# Substitutions in a minibinder against NusB

The target is the transcription antitermination protein NusB from Rhodospirillaceae.

Target sequence: MPISGSYKTKVPRVINDEEILDEAEKSAINSSRTAARLKAVQAIYQIAMTGEPSDLVVEEFVQYRLPIIDKSYTLGFPDIDLFRDLALGTAREMEELDALITNVLVDRWSSDRLESTLHAILRVGSYELQHHSLTPSAVVISEYLEITHAFYDGKAVGLVNGVLDAVSPKNS

Starting binder sequence: RRLTEEEYEEFREFQEESAEEFEEALREEVEELREEAEGEDEGEVEERVAKVVIIRASAYEFKNFLEFAAQR

Modelled complex:
């Protein structure tokens, strides 16, 4: 079924806002960025677990792992530029990011219980908060909380929220 | 270890073994989300649906990849 807007329920009386994307276009853009973040988390997990060079892991992802296969829903392709920036940037600064995360955890949570996927989420989320001022911190944090919820329950979500809020440039 | 192109083909076959169950579970979750959101702004609901699908499909692939890689 084509997505040319054939099935949209029109809002007939308030369209003086050509500059506002329709809801399907906004959803596709947000989906591509959410997918890029999630794939970056997976890439960082792999880099940390295997020790492989980050350049090689990132290109493996671009070739084989980035596409999200789904039969029923029209999804945009992951934002490749965002994916590359998040994965390569996080890998480049992994030691600094770990120090930042550890400092926040020492007084609040058991750091020796940090599961590898959760650690990858914290690394990528911290990198994005430190380096991407174009996206509001609350939006970035919300994205990583949704990703966390895919793998963990509310205790882990609370931990991610606390850590990412603490590393945010405006509230750290 | 990095997987070869042939091993990635094998991975996709491995992932398909549980694909029907995953797709049914995802469909049920989306239907429930839409039912709970009845009467809400349609655009906000569809954005929420898209995120759930992206996240669940990606998490499903990742979990299968980890299991496949561990078996070698």
């Amino acid at each position: 079924m084509p997505i040319s807007g054939s099935y949209k329920t029109k809002v007939p009386r308030v369209i003086n806002d050509e500059e506002i994307l329709d809801e399907a276009e906004k959803s596709a853009i947000n989906s591509s960025r959410t997918a890029a973040r999630l794939k970056a988390v997976q890439a960082i997990y792999q880099i940390a677990m295997t020790g492989e060079p980050s350049d090689l892991v990132v290109e493996e992802f671009v070739q084989y792992r980035l596409p999200i296969i789904d039969k029923s829903y029209t999804l945009g392709f992951p934002d490749i530029d965002l994916f590359r920036d998040l994965a390569l940037g996080t890998a480049r600064e992994m030691e600094e990011l770990d120090a930042l995360i550890t400092n926040v955890l020492v007084d609040r949570w058991s750091s020796d219980r940090l599961e590898s996927t959760l650690h990858a989420i914290l690394r990528v989320g911290s990198y994005e908060l430190q380096h991407h001022s174009l996206t509001p911190s609350a939006v970035v944090i919300s994205e990583y909380l949704e990703i966390t919820h895919a793998f963990y329950d509310g205790k882990a979500v609370g931990l991610v929220n606390g850590v990412l809020d603490a590393v945010s440039p405006k509230n750290s | 270890r990095r997987l070869t192109e042939e091993e990635y083909e094998e991975f996709r076959e491995f992932q398909e073994e549980s694909a029907e169950e995953f797709e049914e579970a995802l469909r049920e979750e989306v239907e429930e989300l839409r039912e709970e959101a009845e009467g809400e702004d349609e655009g906000e609901v569809e954005e929420r649906v898209a995120k759930v699908v992206i996240i669940r499909a990606s998490a499903y692939e990742f979990k299968n990849f980890l299991e496949f890689a561990a078996q070698r």

All structures and changes in binding described here come from computer prediction, not from laboratory measurement.

## Ala50Gly and Lys63Arg

Glycine in place of the binder's Ala50, with arginine in place of Lys63, is likely a setback. Lys63 rests against target Phe151, which arginine only grazes, and two hydrophobic contacts elsewhere disappear. Glycine may also weaken the second helix. The parent sequence is retained.

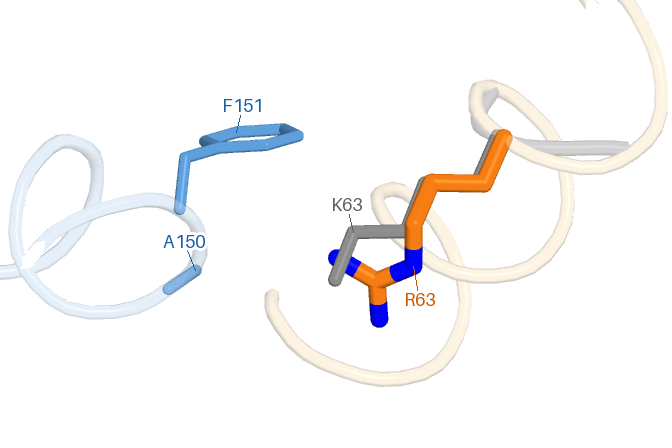
Arginine in place of Lys63 near target Ala150 and Phe151, with the old side chain gray, the new one orange and target residues blue. Each close-up shows one of several predicted models, with close polar atoms joined by dashes; only those that persist from model to model count as bonds in the text.

## Glu42Asp, Arg56Val and Ala57Leu

With aspartate in place of Glu42, valine in place of Arg56 and leucine in place of Ala57, the complex is predicted to be less stable. Positions 42 and 56 contribute little contact before or after. Leu57 reaches target Ile68 and Asp70, but binder Ile54 loses Ile68, suggesting that the larger side chain displaces a neighbor. None is kept.

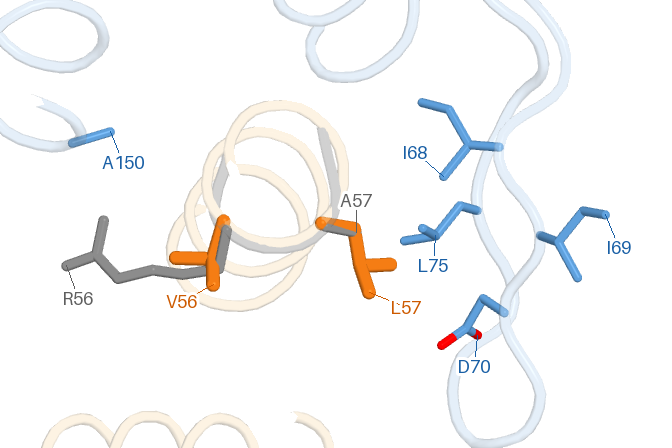
Leucine at 57 and valine at 56, with target Ile68, Asp70 and Ala150.

## Glu23Leu and Ala59Val

Leucine in place of Glu23 and valine in place of Ala59 likely make the binder tighter than its parent. Valine offers target Phe151 more hydrocarbon than alanine does, while position 23 trades a glancing contact with target Lys71 for similar ones with Asp70 and Tyr73. Several contacts elsewhere lapse, so the source of the gain is uncertain. Both enter the parent sequence.

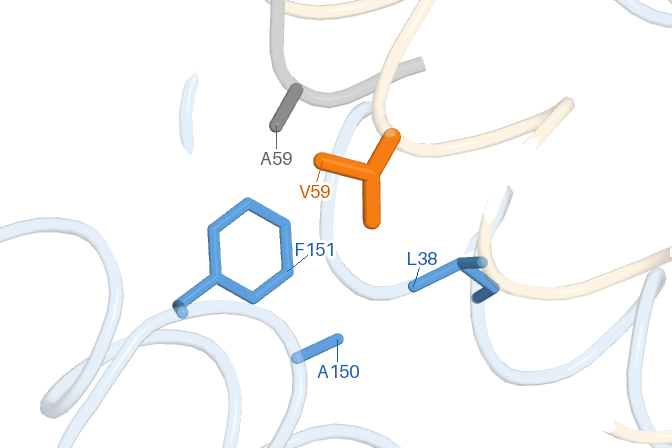
Valine in place of Ala59, with target Leu38, Ala150 and Phe151.

## Arg2Asn, Lys51Tyr and Phe62Met

Asparagine in place of Arg2, tyrosine in place of Lys51 and methionine in place of Phe62 are likely a major setback. No reliable binding arrangement emerges. In the parent, Lys51 forms salt bridges with target Glu143 and Glu146, and Phe62 lies against target Gln42, Tyr45 and Phe151. Losing either the charge or the ring could be costly, and the design is discarded.

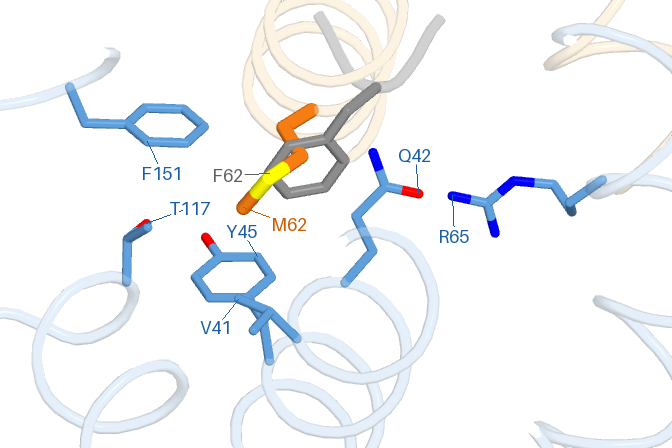
Methionine in place of Phe62, with target Gln42, Tyr45 and Phe151.

## Glu61Gln, Lys63Tyr and Phe65Tyr

With glutamine in place of Glu61 and tyrosine in place of both Lys63 and Phe65, the modelled complex is more stable. Position 61 exchanges salt bridges to target Lys39 and Arg65 for hydrogen bonds to Lys39 and the Pro67 backbone. Unlike glutamate, an amide can donate to a backbone carbonyl. Tyr63 meets target Phe151, which lysine had ceased to hold, and Tyr65 preserves the packing against target Arg65. All three are carried forward.

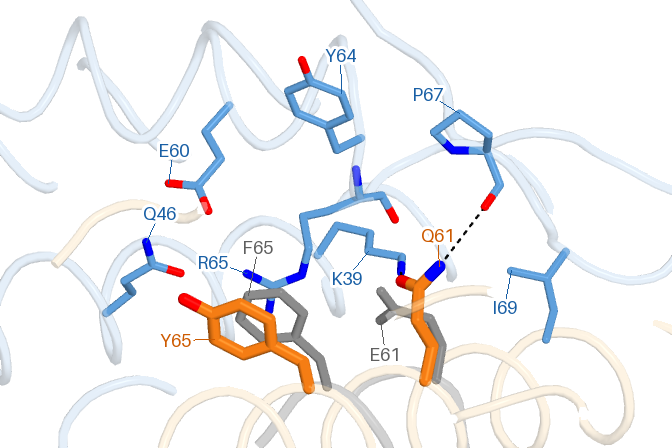
Glutamine at 61 and tyrosine at 65, with target Lys39, Arg65 and Pro67.

## Ala19Leu and Ala57Ser

Leucine in place of Ala19 and serine in place of Ala57 likely loosen binding. Leu19 gains contact with target Ile69 and Ser57 brushes Ile68 and Ile69, while binder Ile54 loses target Gly76. These contacts do not clearly explain the decline. The parent stands.

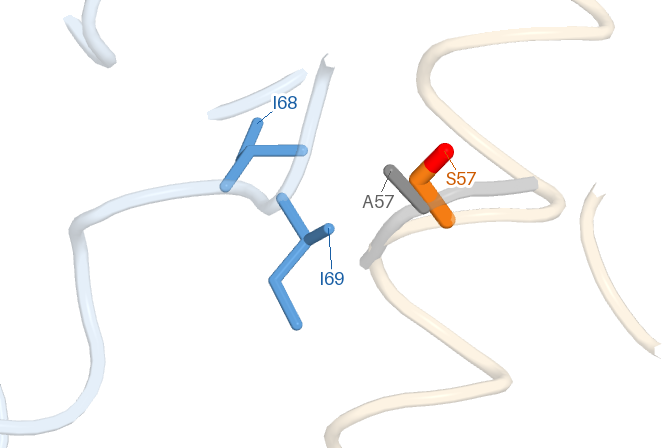
Serine in place of Ala57, with target Ile68 and Ile69.

## Ala19Leu and Ile54Val

Leucine in place of Ala19, now with valine in place of Ile54, is likely an improvement. Leu19 spans target Ile69 and Tyr73, where alanine made no lasting contact. Of the target residues Ser31, Ala35, Ile68 and Gly76 touched by Ile54, valine keeps only Ala35. Since Leu19 also appears in the preceding design, its effect seems to depend on its partners, and the smaller valine may ease the fit. Both are adopted.

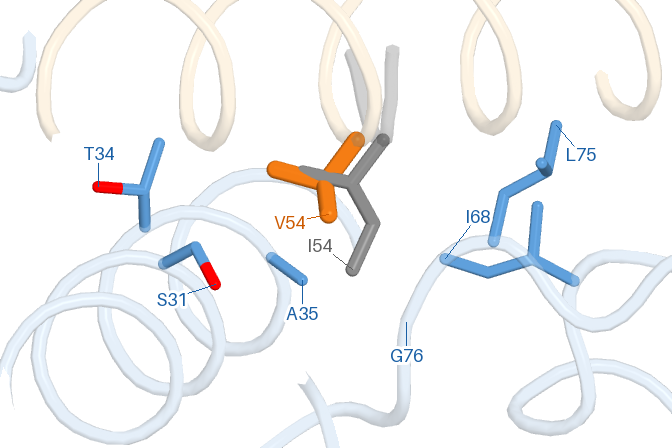
Valine in place of Ile54, with target Ser31, Ala35, Ile68 and Gly76.

## Leu19Gly and Leu26Met

With glycine in place of Leu19 and methionine in place of Leu26, the predicted complex is far less stable. Glycine abandons target Ile69 and Tyr73 and may destabilize the first helix. Met26 reaches Tyr73, apparently without compensating. The parent is unchanged.

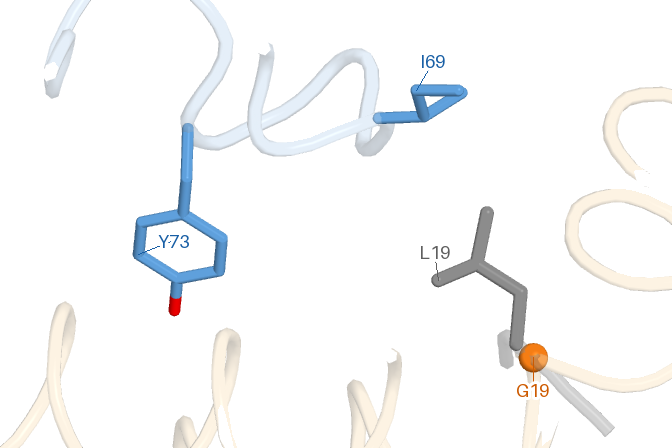
Glycine in place of Leu19, with target Ile69 and Tyr73.

## Arg2Glu, Ile55Val and Tyr63Phe

Glutamate in place of Arg2, valine in place of Ile55 and phenylalanine in place of Tyr63 likely make a much looser binder. The charge reversal removes a salt bridge to target Glu60 and probably brings repulsion, although the backbone bond to target Glu52 survives. Val55 loses target Thr34, Phe63 still meets Phe151, and the binder shifts position. All three are dropped.

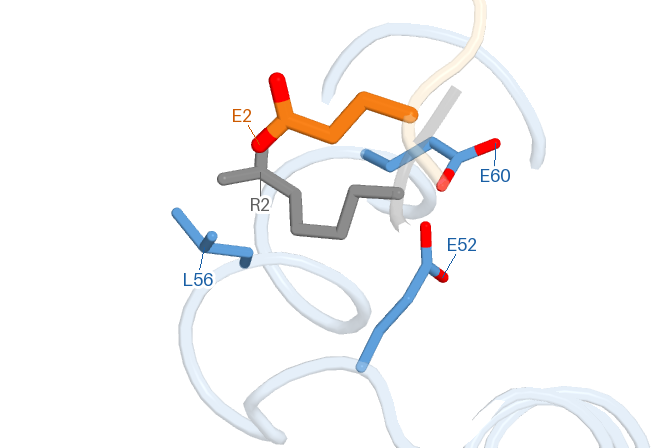
Glutamate in place of Arg2, with target Glu52, Leu56 and Glu60.

## Glu5Asp and Glu9Ala

Aspartate in place of Glu5 and alanine in place of Glu9 are likely a wash. Asp5 keeps the contact with target Tyr64 and adds a hydrogen bond, while position 9 stays clear of the target. Exposed polar bonds compete with water, which may explain the lack of gain. Neither is kept.

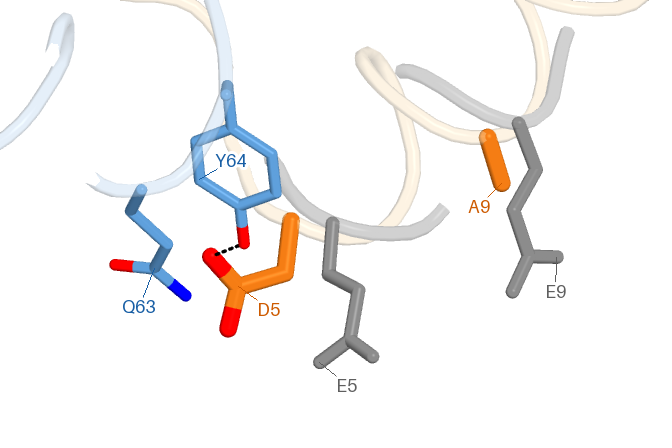
Aspartate at 5 and alanine at 9, with target Gln63 and Tyr64.

## Glu47Ala and Ala57Ser

With alanine in place of Glu47 and serine in place of Ala57, the computed complex is about equally stable. The hydrogen bond from Glu47 to target Asn30 disappears, and position 57 remains loosely engaged near target Ile68. New packing by binder Gln15 and Val54 may offset the loss. The parent is retained.

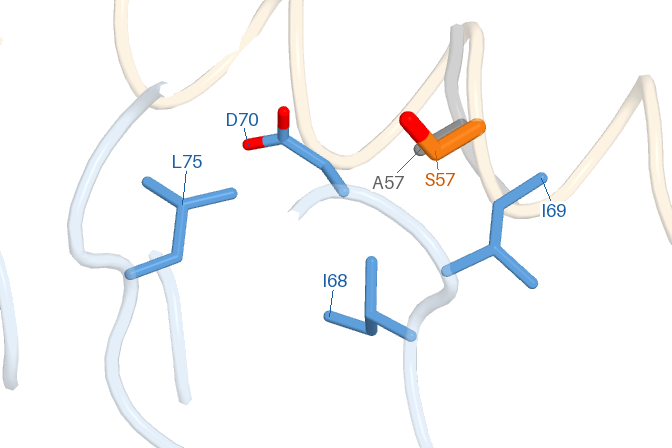
Serine in place of Ala57, with target Ile68, Ile69, Asp70 and Leu75.

## Ser58Val, Tyr65Glu and Leu66His

Valine in place of Ser58, glutamate in place of Tyr65 and histidine in place of Leu66 likely loosen binding greatly. Val58 touches target Leu38, Lys39 and Ile68 but loses the backbone hydrogen bond to Gln42, perhaps because its bulk holds the helix away. Glu65 trades ring packing for a salt bridge with target Arg65, and His66 gives up leucine's contact with target Tyr45. The design is set aside.

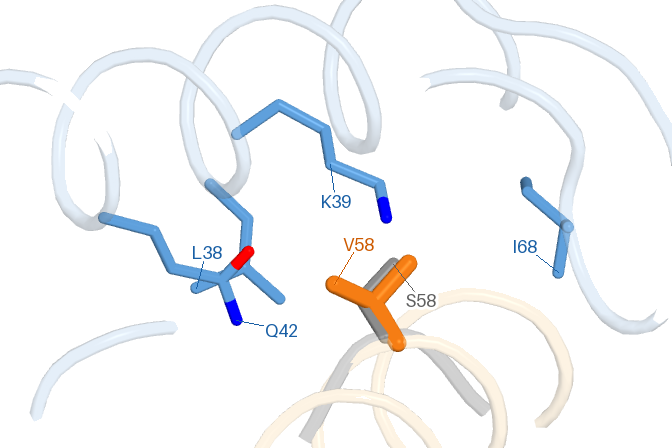
Valine in place of Ser58, with target Leu38, Lys39, Gln42 and Ile68.

## Ala57Ser, Ser58Gly and Arg72Gln

Serine in place of Ala57, glycine in place of Ser58 and glutamine in place of Arg72 are likely an improvement. Gly58 relinquishes target Leu38 but keeps the backbone bond to Gln42. Ser57 now hydrogen-bonds to the backbone of target Ile69, which it did not do beside Ser58, so glycine may permit a closer approach. Position 72 stays off the interface. This design becomes the parent.

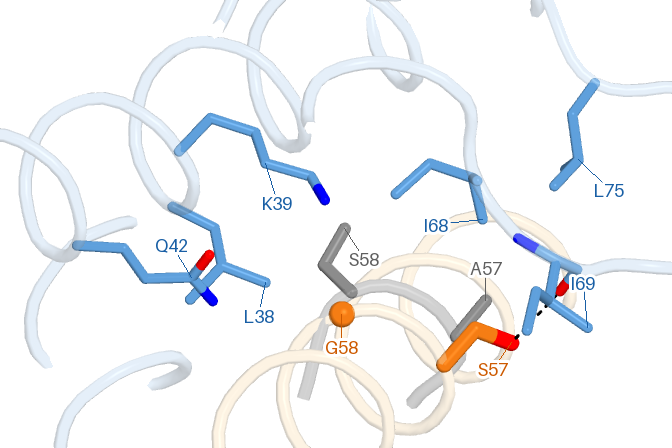
Glycine at 58 and serine at 57, with target Leu38, Gln42 and Ile69.

## Tyr8His, Val53Glu and Tyr65Phe

With histidine in place of Tyr8, glutamate in place of Val53 and phenylalanine in place of Tyr65, the complex is expected to be far less stable. His8 and Phe65 preserve their predecessors' contacts. Glu53, however, leaves target Tyr73 and Leu75, a greasy surface ill suited to a charge, and is the leading suspect. Binder Val30 and Val49 also lose Tyr73, and Arg2 loses its salt bridge. None is adopted.

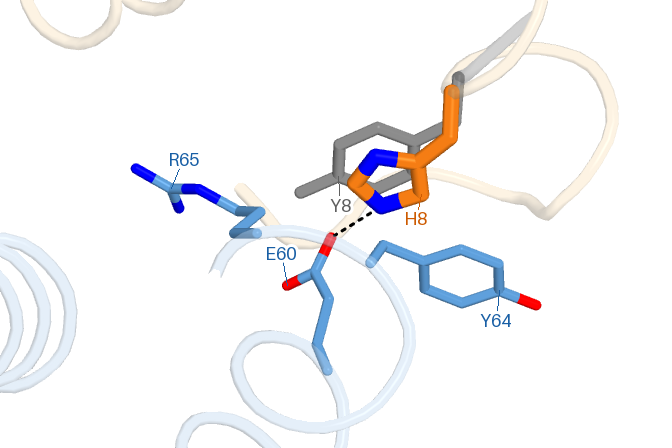
Histidine in place of Tyr8, with target Glu60, Tyr64 and Arg65.

## Arg2Asn and Val53Arg

Asparagine in place of Arg2 and arginine in place of Val53 likely make the binder much looser. Asn2 cannot form the salt bridge to target Glu60. Arg53 still touches target Leu75, but it loses Tyr73, as binder Val30 and Val49 again do. Either charge at 53 thus appears to disturb this cluster, though neither is tested alone. The parent stands.

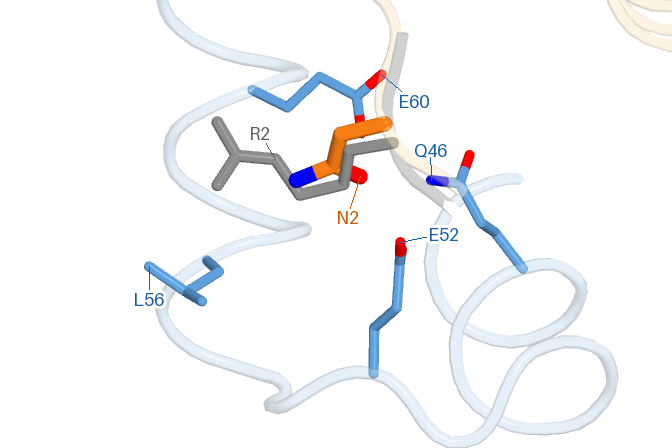
Asparagine in place of Arg2, with target Glu52, Leu56 and Glu60.

## What NusB asks of a binder

The best design is the one that introduces Ser57, Gly58 and Gln72. Its interface is modelled with confidence, and it is predicted to bind far better than the starting sequence.

Final binder sequence: RRLTEEEYEEFREFQEESLEEFLEALREEVEELREEAEGEDEGEVEERVAKVVVIRSGVYQFYNYLEFAAQQ

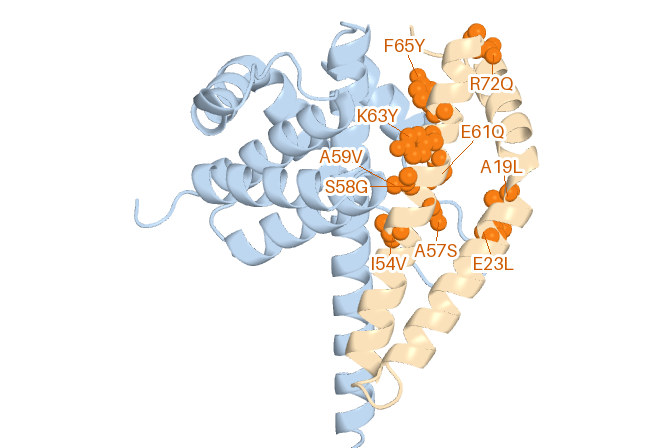
The final complex, with the target pale blue, the binder pale orange and side chains that differ from the start as orange spheres.

Because substitutions come in groups, individual preferences are inferences. The predictions favor hydrophobic side chains at two target patches. Binder Val59, Phe62 and Tyr63 gather around Phe151, while binder Leu19, Val30, Val49, Val53 and Val54 cover the region of Ile69, Tyr73 and Leu75. Between them, small residues at 57 and 58 and an amide at 61 supply hydrogen bonds to the target's Ile69 backbone, Gln42 and Pro67 backbone, respectively.

The predictions also favor positive charges at binder positions 2 and 51, facing target Glu60 and Glu143, and aromatic rings at 8 and 65 against target Arg65. They disfavor charge at 53, bulk at 57 or 58, glycine at 19 and removal of Arg2. Added contacts alone do not ensure tighter predicted binding.